Ranking antibody variants against a Bacillus DUF3954 domain-containing protein

Target, the DUF3954 domain-containing protein from Bacillus: MEVKERKTLVVGDKLMALHDEKLFDHVTKDKVYPVMKVTGTGFYIVNDNGVECFPIGVRFKIITE

Starting antibody Fv, with heavy chain (HC) and light chain (LC) each numbered sequentially: VH: EVQLVQSGAEVKKPGESLKISCKGSGYTFTFYIIGWVRQMPGKGLEWMGDIDLDDSDTTYSEKFKVQVTISADKSISTAYLQWSSLKASDTAMYYCARGRSSSLYSNPVLYDYWGQGTLVTVSS VL: DIVMTQTPLSLSVTPGQPASISCRSSQSLLEGEGESFLHWYLQKPGQSPQLLIVKVSNRFSGVPDRFSGSGSGTDFTLKISRVEAEDVGVYYCSQSYTDPPTFGQGTKVEIK

The two are predicted to dock like this:
């Protein structure tokens, strides 16, 4: 899997979590999270608690289908 | 259980080379970053650099960039910190730490689990 | 580099009393609309550092609720509501907003 710069993401891109993060990002392995917002230094998803967050504790794969 | 086990204490002379190790277990090694942190005797924590185990991308503090090399062997879940020529001022405790980061983002990095430390003593 | 400045550098506390540690960054750690990339670590005597607080206020696994963090942007605080003997050690704030990640000088907490 190739590392992509965050500036190539756009709202609506689909990210699949490669592992759980349940302590502060609240993300589930293999679940797909659409990008809700892109900023100059980051991106936001809606996590499992329904909170828009910038995840720093989990690795993602970009899905094209 | 997540563990980072570092190689044992070293006593060296100025000008000698050294390679210390940090072996990770209890997790998927390539999903994380390994960072190296120096603590001089009686002093605080200094970030030296890290390696992203997914792609082996390394990032160095400007202070340490020409003094050390960070590397890894993914096949044995081990990261390394290495000097080609030690100085007496390299006497310190060296910690490795497991870093969390987004795969789409080189920073920020959050260090959640730390090794036990490797004491390096460099004296004539 | 973002400079992290802690005050006080040393703190002597009667058991059961509160403690408060301040951390100031030389630049804002705020990303977008409200997340600040400020973390706290504790290094107990003779031990490795351990992660305590993530993104200002989120306790890491196993951290007691007597530890709380607050602040935003450039000014941050760690509070211990009732200091216990096991809380002695050096507390470090750290930023991971920009490269290189940096630490405060540390605040040594001890029991008097």
């Amino acid at each position: 899997m190739e590392v992509k710069e965050r500036k190539t993401l756009v709202v609506g891109d689909k990210l699949m979590a490669l592992h759980d993060e349940k302590l502060f990002d609240h993300v589930t392995k293999d679940k797909v999270y659409p990008v809700m917002k892109v900023t100059g230094t980051g991106f936001y998803i809606v996590n499992d608690n329904g909170v828009e967050c910038f995840p720093i504790g989990v690795r993602f794969k970009i899905i094209t289908e | 259980e997540v563990q980072l086990v570092q190689s044992g204490a070293e006593v060296k002379k100025p000008g000698e080379s050294l390679k210390i190790s940090c072996k990770g277990s209890g997790y998927t090694f390539t999903f994380y970053i390994i960072g190296w942190v120096r603590q001089m005797p009686g002093k605080g924590l200094e970030w030296m650099g890290d390696i992203d185990l997914d792609d082996s991308d390394t990032t160095y503090s400007e202070k340490f960039k020409v003094q050390v090399t960070i590397s890894a062997d993914k096949s044995i879940s081990t990261a390394y910190l290495q000097w080609s020529s030690l100085k007496a001022s390299d006497t310190a405790m060296y910690y490795c730490a497991r870093g969390r980061s987004s795969s789409l983002y080189s920073n920020p990095v959050l260090y959640d689990y730390w090794g036990q430390g490797t004491l390096v003593t460099v004296s004539s | 580099d973002i400079v992290m400045t802690q005050t006080p550098l040393s703190l002597s506390v009667t058991p059961g009393q509160p403690a408060s540690i301040s951390c100031r960054s030389s630049q804002s750690l705020l990303e977008g609309e409200g997340e600040s990339f400020l973390h706290w670590y504790l290094q107990k005597p003779g031990q490795s550092p351990q992660l305590l607080i993530v993104k200002v206020s989120n306790r890491f696994s196993g951290v007691p609720d007597r530890f709380s963090g607050s602040g935003s942007g450039t000014d941050f605080t760690l509070k211990i509501s009732r200091v216990e003997a096991e809380d002695v050690g050096v507390y470090y704030c750290s930023q991971s907003y920009t490269d290189p990640p940096t630490f405060g000088q540390g605040t040594k907490v001890e029991i008097k």

All structures and changes in binding described here are predicted, and none is measured.

1. The starting design is the first reference. The mutations are HC D to E at position 52 (CDR-H2) and HC S to Y at position 101 (CDR-H3). HC D52 forms a salt bridge with target R59, while HC S101 only grazes target I56, V58 and R59. With this pair, predicted binding comes out far weaker than for the reference. No reliable bound structure emerges, but both side chains grow and may crowd target R59.

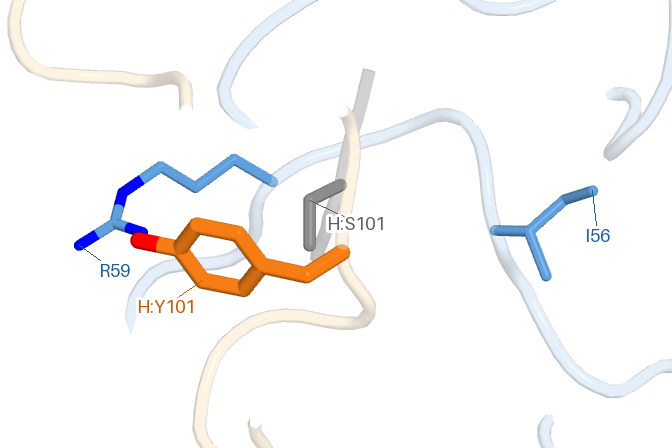
HC S to Y at position 101, with the old side chain in gray, the new one in orange, and target I56 and R59 in blue. Throughout, dashed lines are the polar contacts of just the one model drawn; the text goes by what most predictions agree on, which may be fewer bonds.

2. HC D to E at position 52 now accompanies HC Y to D at position 105 (CDR-H3), where the tyrosine rests against target T41 and G42. Given these mutations, the variant is expected to fall far short of the reference in binding. Its placement is uncertain. A lost ring and an altered bridge to target R59 are both plausible costs.

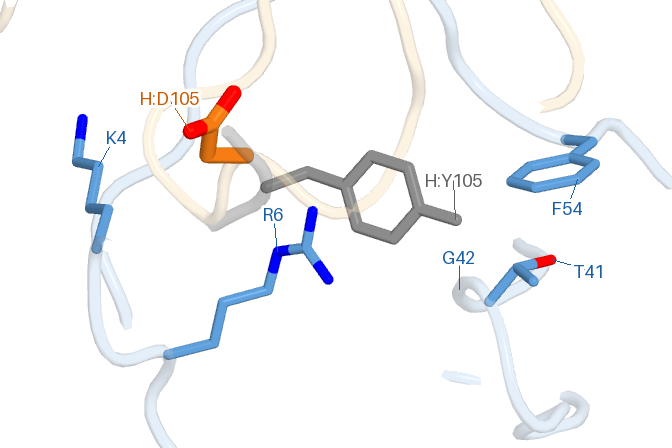
HC Y to D at position 105, with target T41, G42 and F54.

3. HC Y to S at position 105 joins LC F to E at position 37 (CDR-L1). The tyrosine touches target T41 and G42, and the phenylalanine target F54 and I56. Swap these in and the antibody ends up a weaker predicted binder. The new contacts are unresolved, though a charge probably suits this hydrophobic patch poorly.

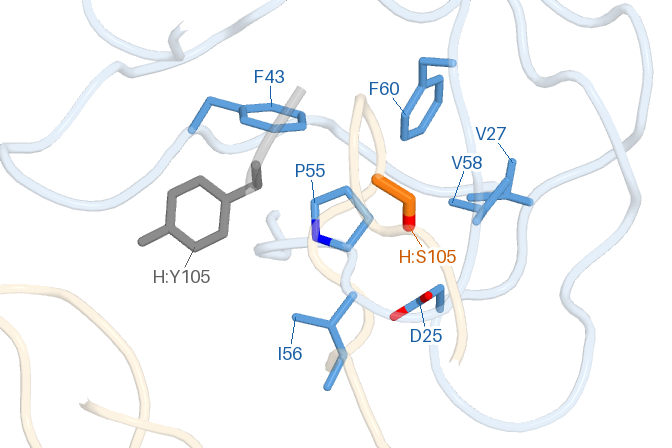
HC Y to S at position 105, overlaid on the reference pose, with target F43, P55 and F60.

4. This trial makes LC E to Y at position 31 (CDR-L1) and LC K to V at position 55 (CDR-L2). The glutamate hydrogen-bonds to target T39 and T41; the lysine pairs with target D25 and bonds to the target F54 backbone. What the mutations do is sharply reduce predicted binding. There is no dependable pose, but valine cannot form a salt bridge, which may explain part of the loss.

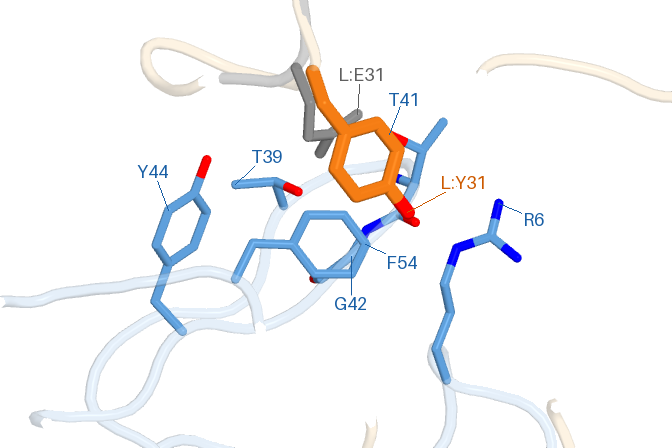
LC E to Y at position 31, overlaid on the reference pose, with target T39, T41 and Y44.

5. In CDR-H3, HC R to T at position 100 comes with HC L to T at position 110. The arginine pairs with target E21 and touches target F24 and G57; the leucine lies against target F24 and I56. With both threonines, modelled binding comes out weaker. The geometry is uncertain, but shorter side chains may cover target F24 less well.

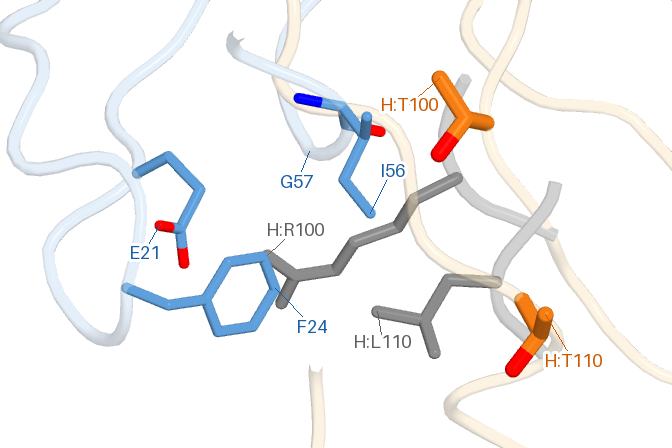
HC R to T at position 100 and L to T at position 110, overlaid on the reference pose, with target E21, F24, I56 and G57.

6. HC D to Q at position 52 changes the partner of target R59, and HC S to W at position 102 (CDR-H3) changes a neighbor of target F43. Given this pair, the variant is expected to bind far less well than the reference. It has no trustworthy pose; lost charge or added bulk could be responsible.

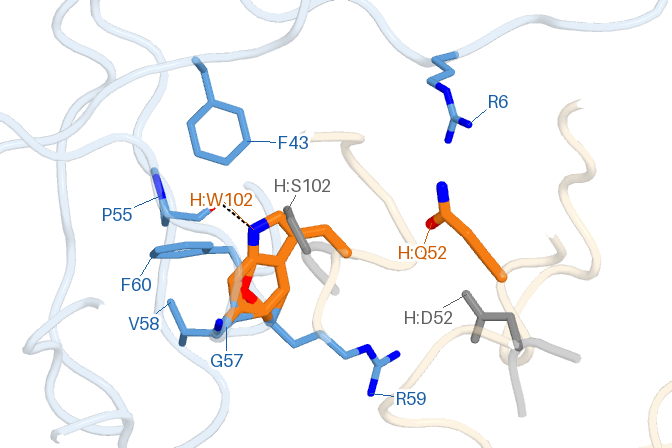
HC S to W at position 102 and D to Q at position 52, with target F43 and R59.

7. HC L to V at position 110 shortens the residue on target F24 and I56. LC E to R at position 35 (CDR-L1) replaces one bonded to the target F54 backbone. Swap these in and the antibody ends up weaker in predicted binding. Without a reliable structure, reduced hydrophobic reach and charge reversal both remain possible causes.

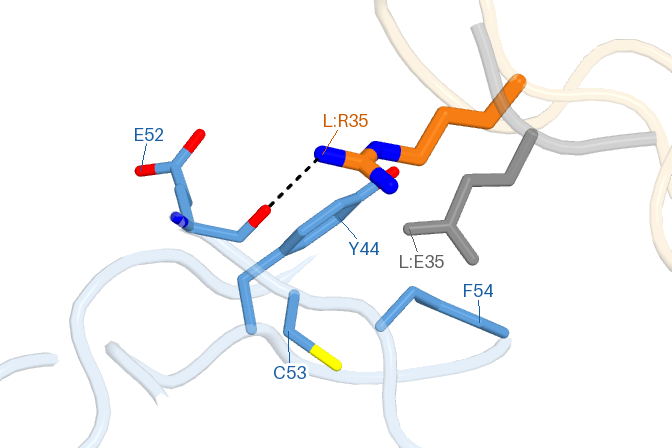
LC E to R at position 35, with target Y44, E52, C53 and F54.

8. HC R to A at position 100 removes the partner of target E21, and LC K to R at position 55 changes the partner of target D25. What these mutations do is boost predicted binding, and the variant becomes the reference. HC A100 still touches target G57, and LC R55 keeps the lysine's contacts with target D25, F54 and I56. The bridge to target E21 appears dispensable, although the contacts do not explain the gain.

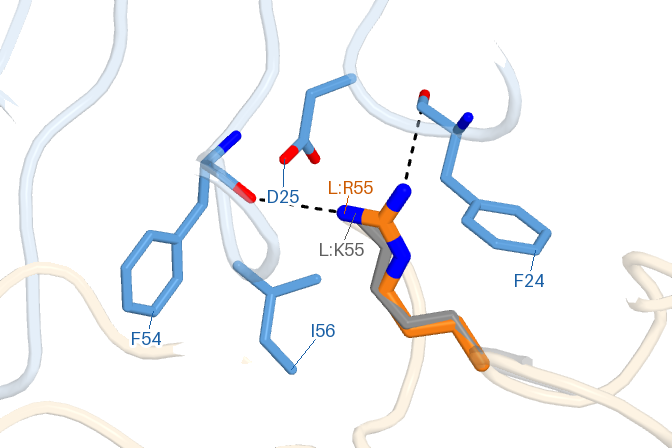
LC K to R at position 55, with target F24, D25, F54 and I56.

9. The mutations are HC D to L at position 52, HC Y to L at position 105 and LC S to G at position 96 (CDR-L3). The aspartate pairs with target R59, the tyrosine now meets target L9, G42 and F43, and the serine brushes target I56. With all three, computed binding comes out far weaker. The pose is unresolved, but leucine cannot balance the charge of target R59, a likely penalty.

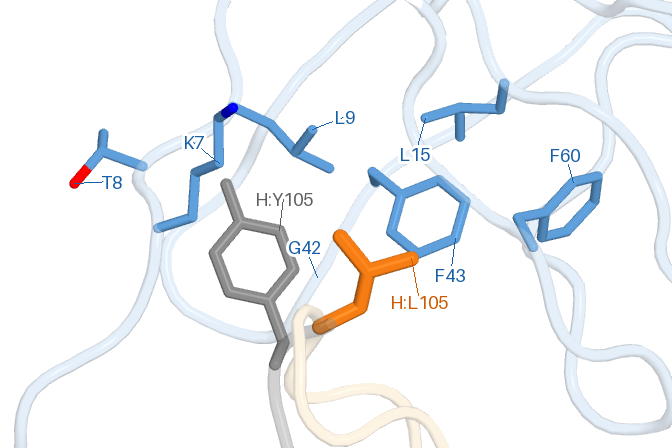
HC Y to L at position 105, with target L9, G42 and F43.

10. HC Y to F at position 105 takes the hydroxyl off the ring beside target L9, G42 and F43. LC F to L at position 37 shrinks the residue on target F54 and I56. Given both, the variant is expected to fall short of the reference. HC F105 meets target L9, F43 and I62, while LC L37 keeps only target F54. Other CDR-H3 contacts rearrange, so the cost could lie in either chain.

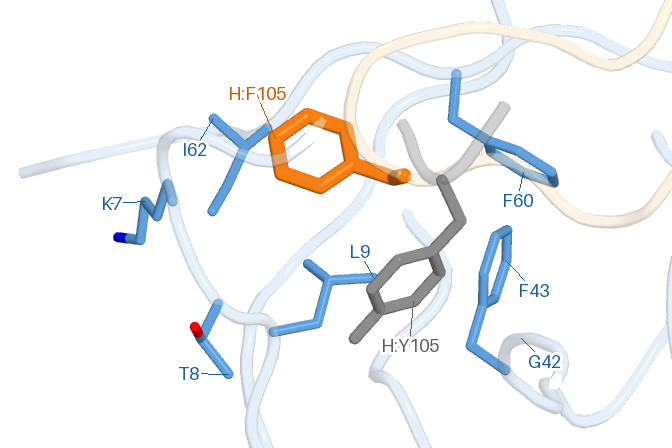
HC Y to F at position 105, with target L9, G42, F43 and I62.

11. HC Y to F at position 105 returns with LC R to Y at position 55, where arginine pairs with target D25. Swap these in and the antibody ends up a far weaker predicted binder. The pose shifts, and HC F105 reaches target K7 and I62. LC Y55 touches target F54 and I56 but makes no salt bridge, and HC D52 loses target R59. Losing these charge pairs probably outweighs the new packing.

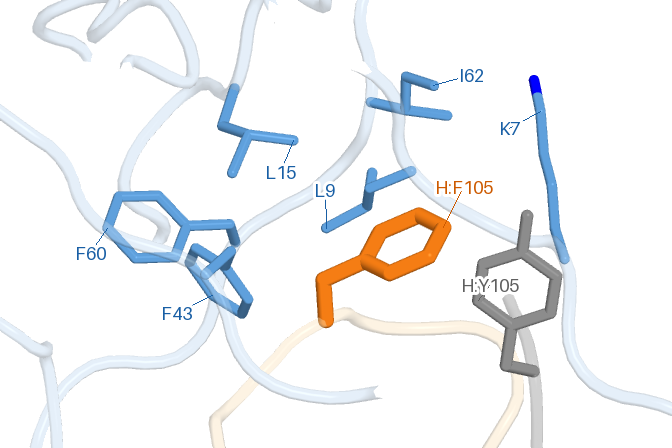
HC Y to F at position 105, with the reference overlaid on the new pose, beside target K7, L9, F43 and I62.

12. HC Y to F at position 105 is combined with LC V to Y at position 54, a framework site on target F24, and LC R to K at position 55, opposite target D25. What this set does is reduce predicted binding. LC Y54 and K55 keep those partners, but the antibody shifts and HC D54 loses its bridge to target R59. The recurring losses with HC F105 suggest that the hydroxyl matters, though no trial isolates it.

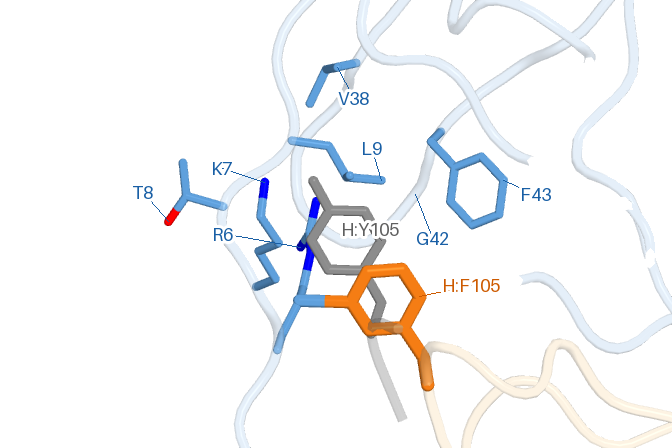
HC Y to F at position 105, with target R6, L9 and F43.

13. HC F to N at position 31 (CDR-H1) replaces a ring on target L18 and H19. It comes with LC F to L at position 37, on target F54 and I56, and LC R to K at position 55, paired with target D25. With these, predicted binding comes out stronger, and all three enter the reference. HC N31 keeps target L18, LC L37 keeps target F54, and LC K55 retains the salt bridge. HC Y32 gains a hydrogen bond to target H19, perhaps because its smaller neighbor leaves room, but no single mutation can take the credit.

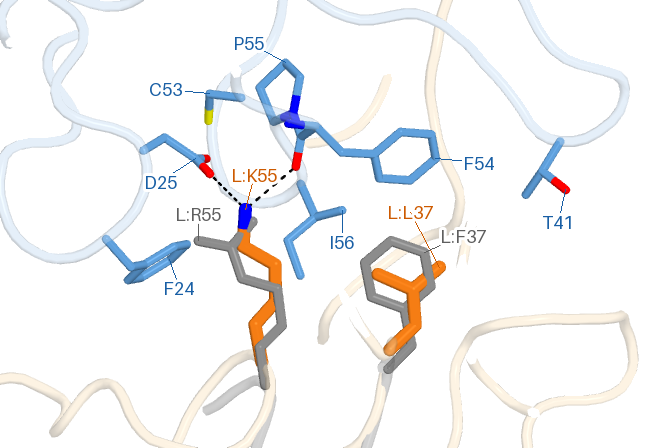
LC R to K at position 55 and F to L at position 37, with target D25, F54 and I56.

14. This trial makes HC S to E at position 102, LC E to S at position 31 and LC E to V at position 35. HC S102 skims target R59 and F60, LC E31 bonds to target T39 and T41, and LC E35 bonds to the target F54 backbone. Given these mutations, the variant is expected to fall far short of the reference. No clear pose explains why, though HC position 102 may lack room for a larger residue.

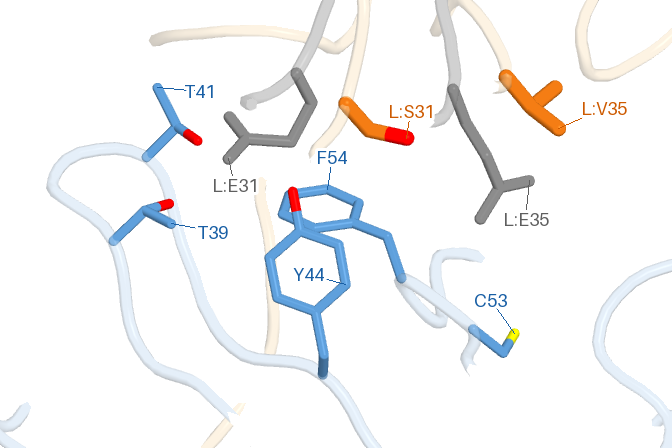
LC E to S at position 31 and E to V at position 35, with target T39, T41, Y44 and F54.

15. HC D to M at position 52 alters the partner of target R59. HC S to A at position 101 removes a hydroxyl now bonded to the target I56 backbone. Swap these in and the antibody ends up far weaker in predicted binding. Its placement is uncertain, but the likely cost is that neither new side chain can make the old polar contact.

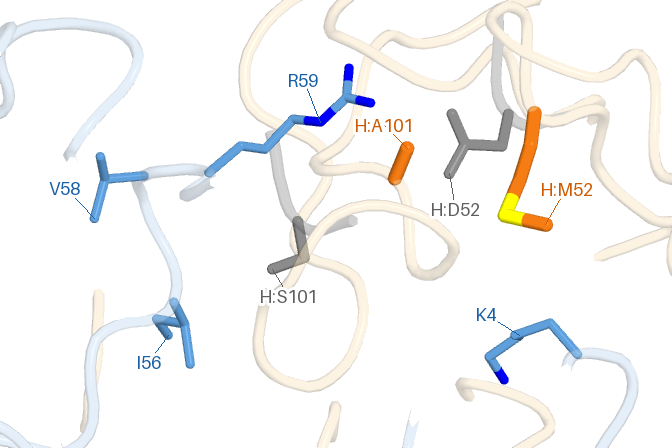
HC S to A at position 101 and D to M at position 52, with target I56, V58 and R59.

16. LC E to P at position 31 and LC E to I at position 35 replace the glutamates bonded to target T39, T41 and F54. What the pair does is boost predicted binding, making this variant the reference. LC P31 sits against target Y44 and F54, and LC I35 has no lasting target contact. HC L110, HC D112 and LC V54 all gain contact with target L23. Better packing may offset the lost hydrogen bonds, and proline may stiffen CDR-L1.

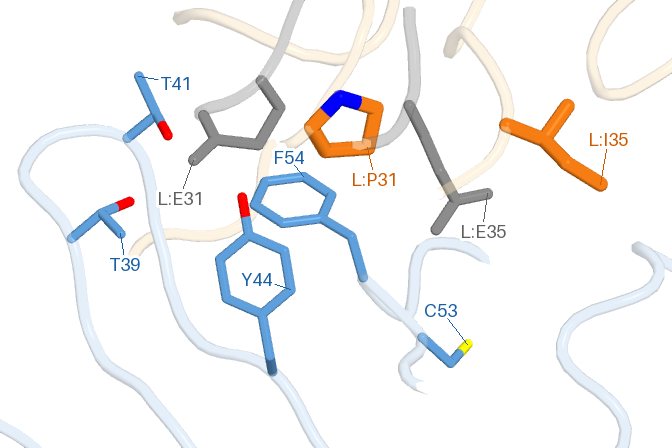
LC E to P at position 31 and E to I at position 35, with target T41, Y44 and F54.

The variant from trial 16 is the best overall, with predicted binding far stronger than the start and a confidently modelled interface. It differs from the start by HC N31 and A100 and LC P31, I35 and L37.

Final sequence: VH: EVQLVQSGAEVKKPGESLKISCKGSGYTFTNYIIGWVRQMPGKGLEWMGDIDLDDSDTTYSEKFKVQVTISADKSISTAYLQWSSLKASDTAMYYCARGASSSLYSNPVLYDYWGQGTLVTVSS VL: DIVMTQTPLSLSVTPGQPASISCRSSQSLLPGEGISLLHWYLQKPGQSPQLLIVKVSNRFSGVPDRFSGSGSGTDFTLKISRVEAEDVGVYYCSQSYTDPPTFGQGTKVEIK

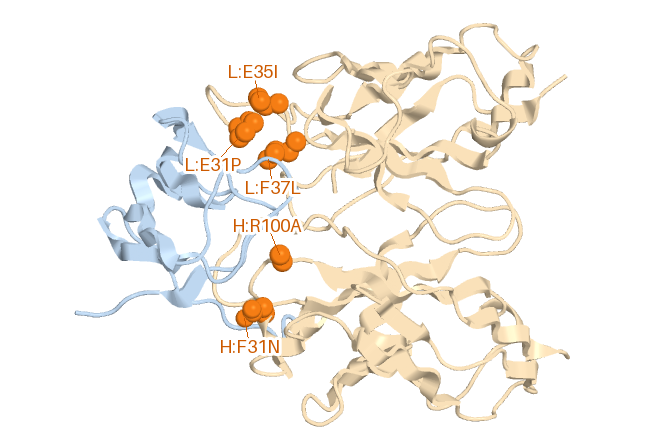
The final complex, with the target in pale blue, the antibody in pale orange, and side chains that differ from the start as orange spheres.

Against this target, the predictions favor charge pairs combined with hydrophobic packing. Target R59 is best met by HC D52, supported by HC D54, and target D25 by lysine or arginine at LC position 55. Target F54 and I56 suit nonpolar partners such as LC P31, LC L37, HC P108 and HC L110, while LC V54 and F60 cover the patch at target L23 and F24. In CDR-H3, the predictions favor small residues at positions 100 to 102 and tyrosine at 105, which lies on target L9 and hydrogen-bonds to the target F60 backbone.

Because mutations always come in groups, each preference is an inference. With that caution, the predictions argue against replacing HC D52, even with glutamate, or HC Y105, even with phenylalanine. They also disfavor removing the positive charge at LC position 55, shortening HC L110 and placing an acidic residue at LC position 37.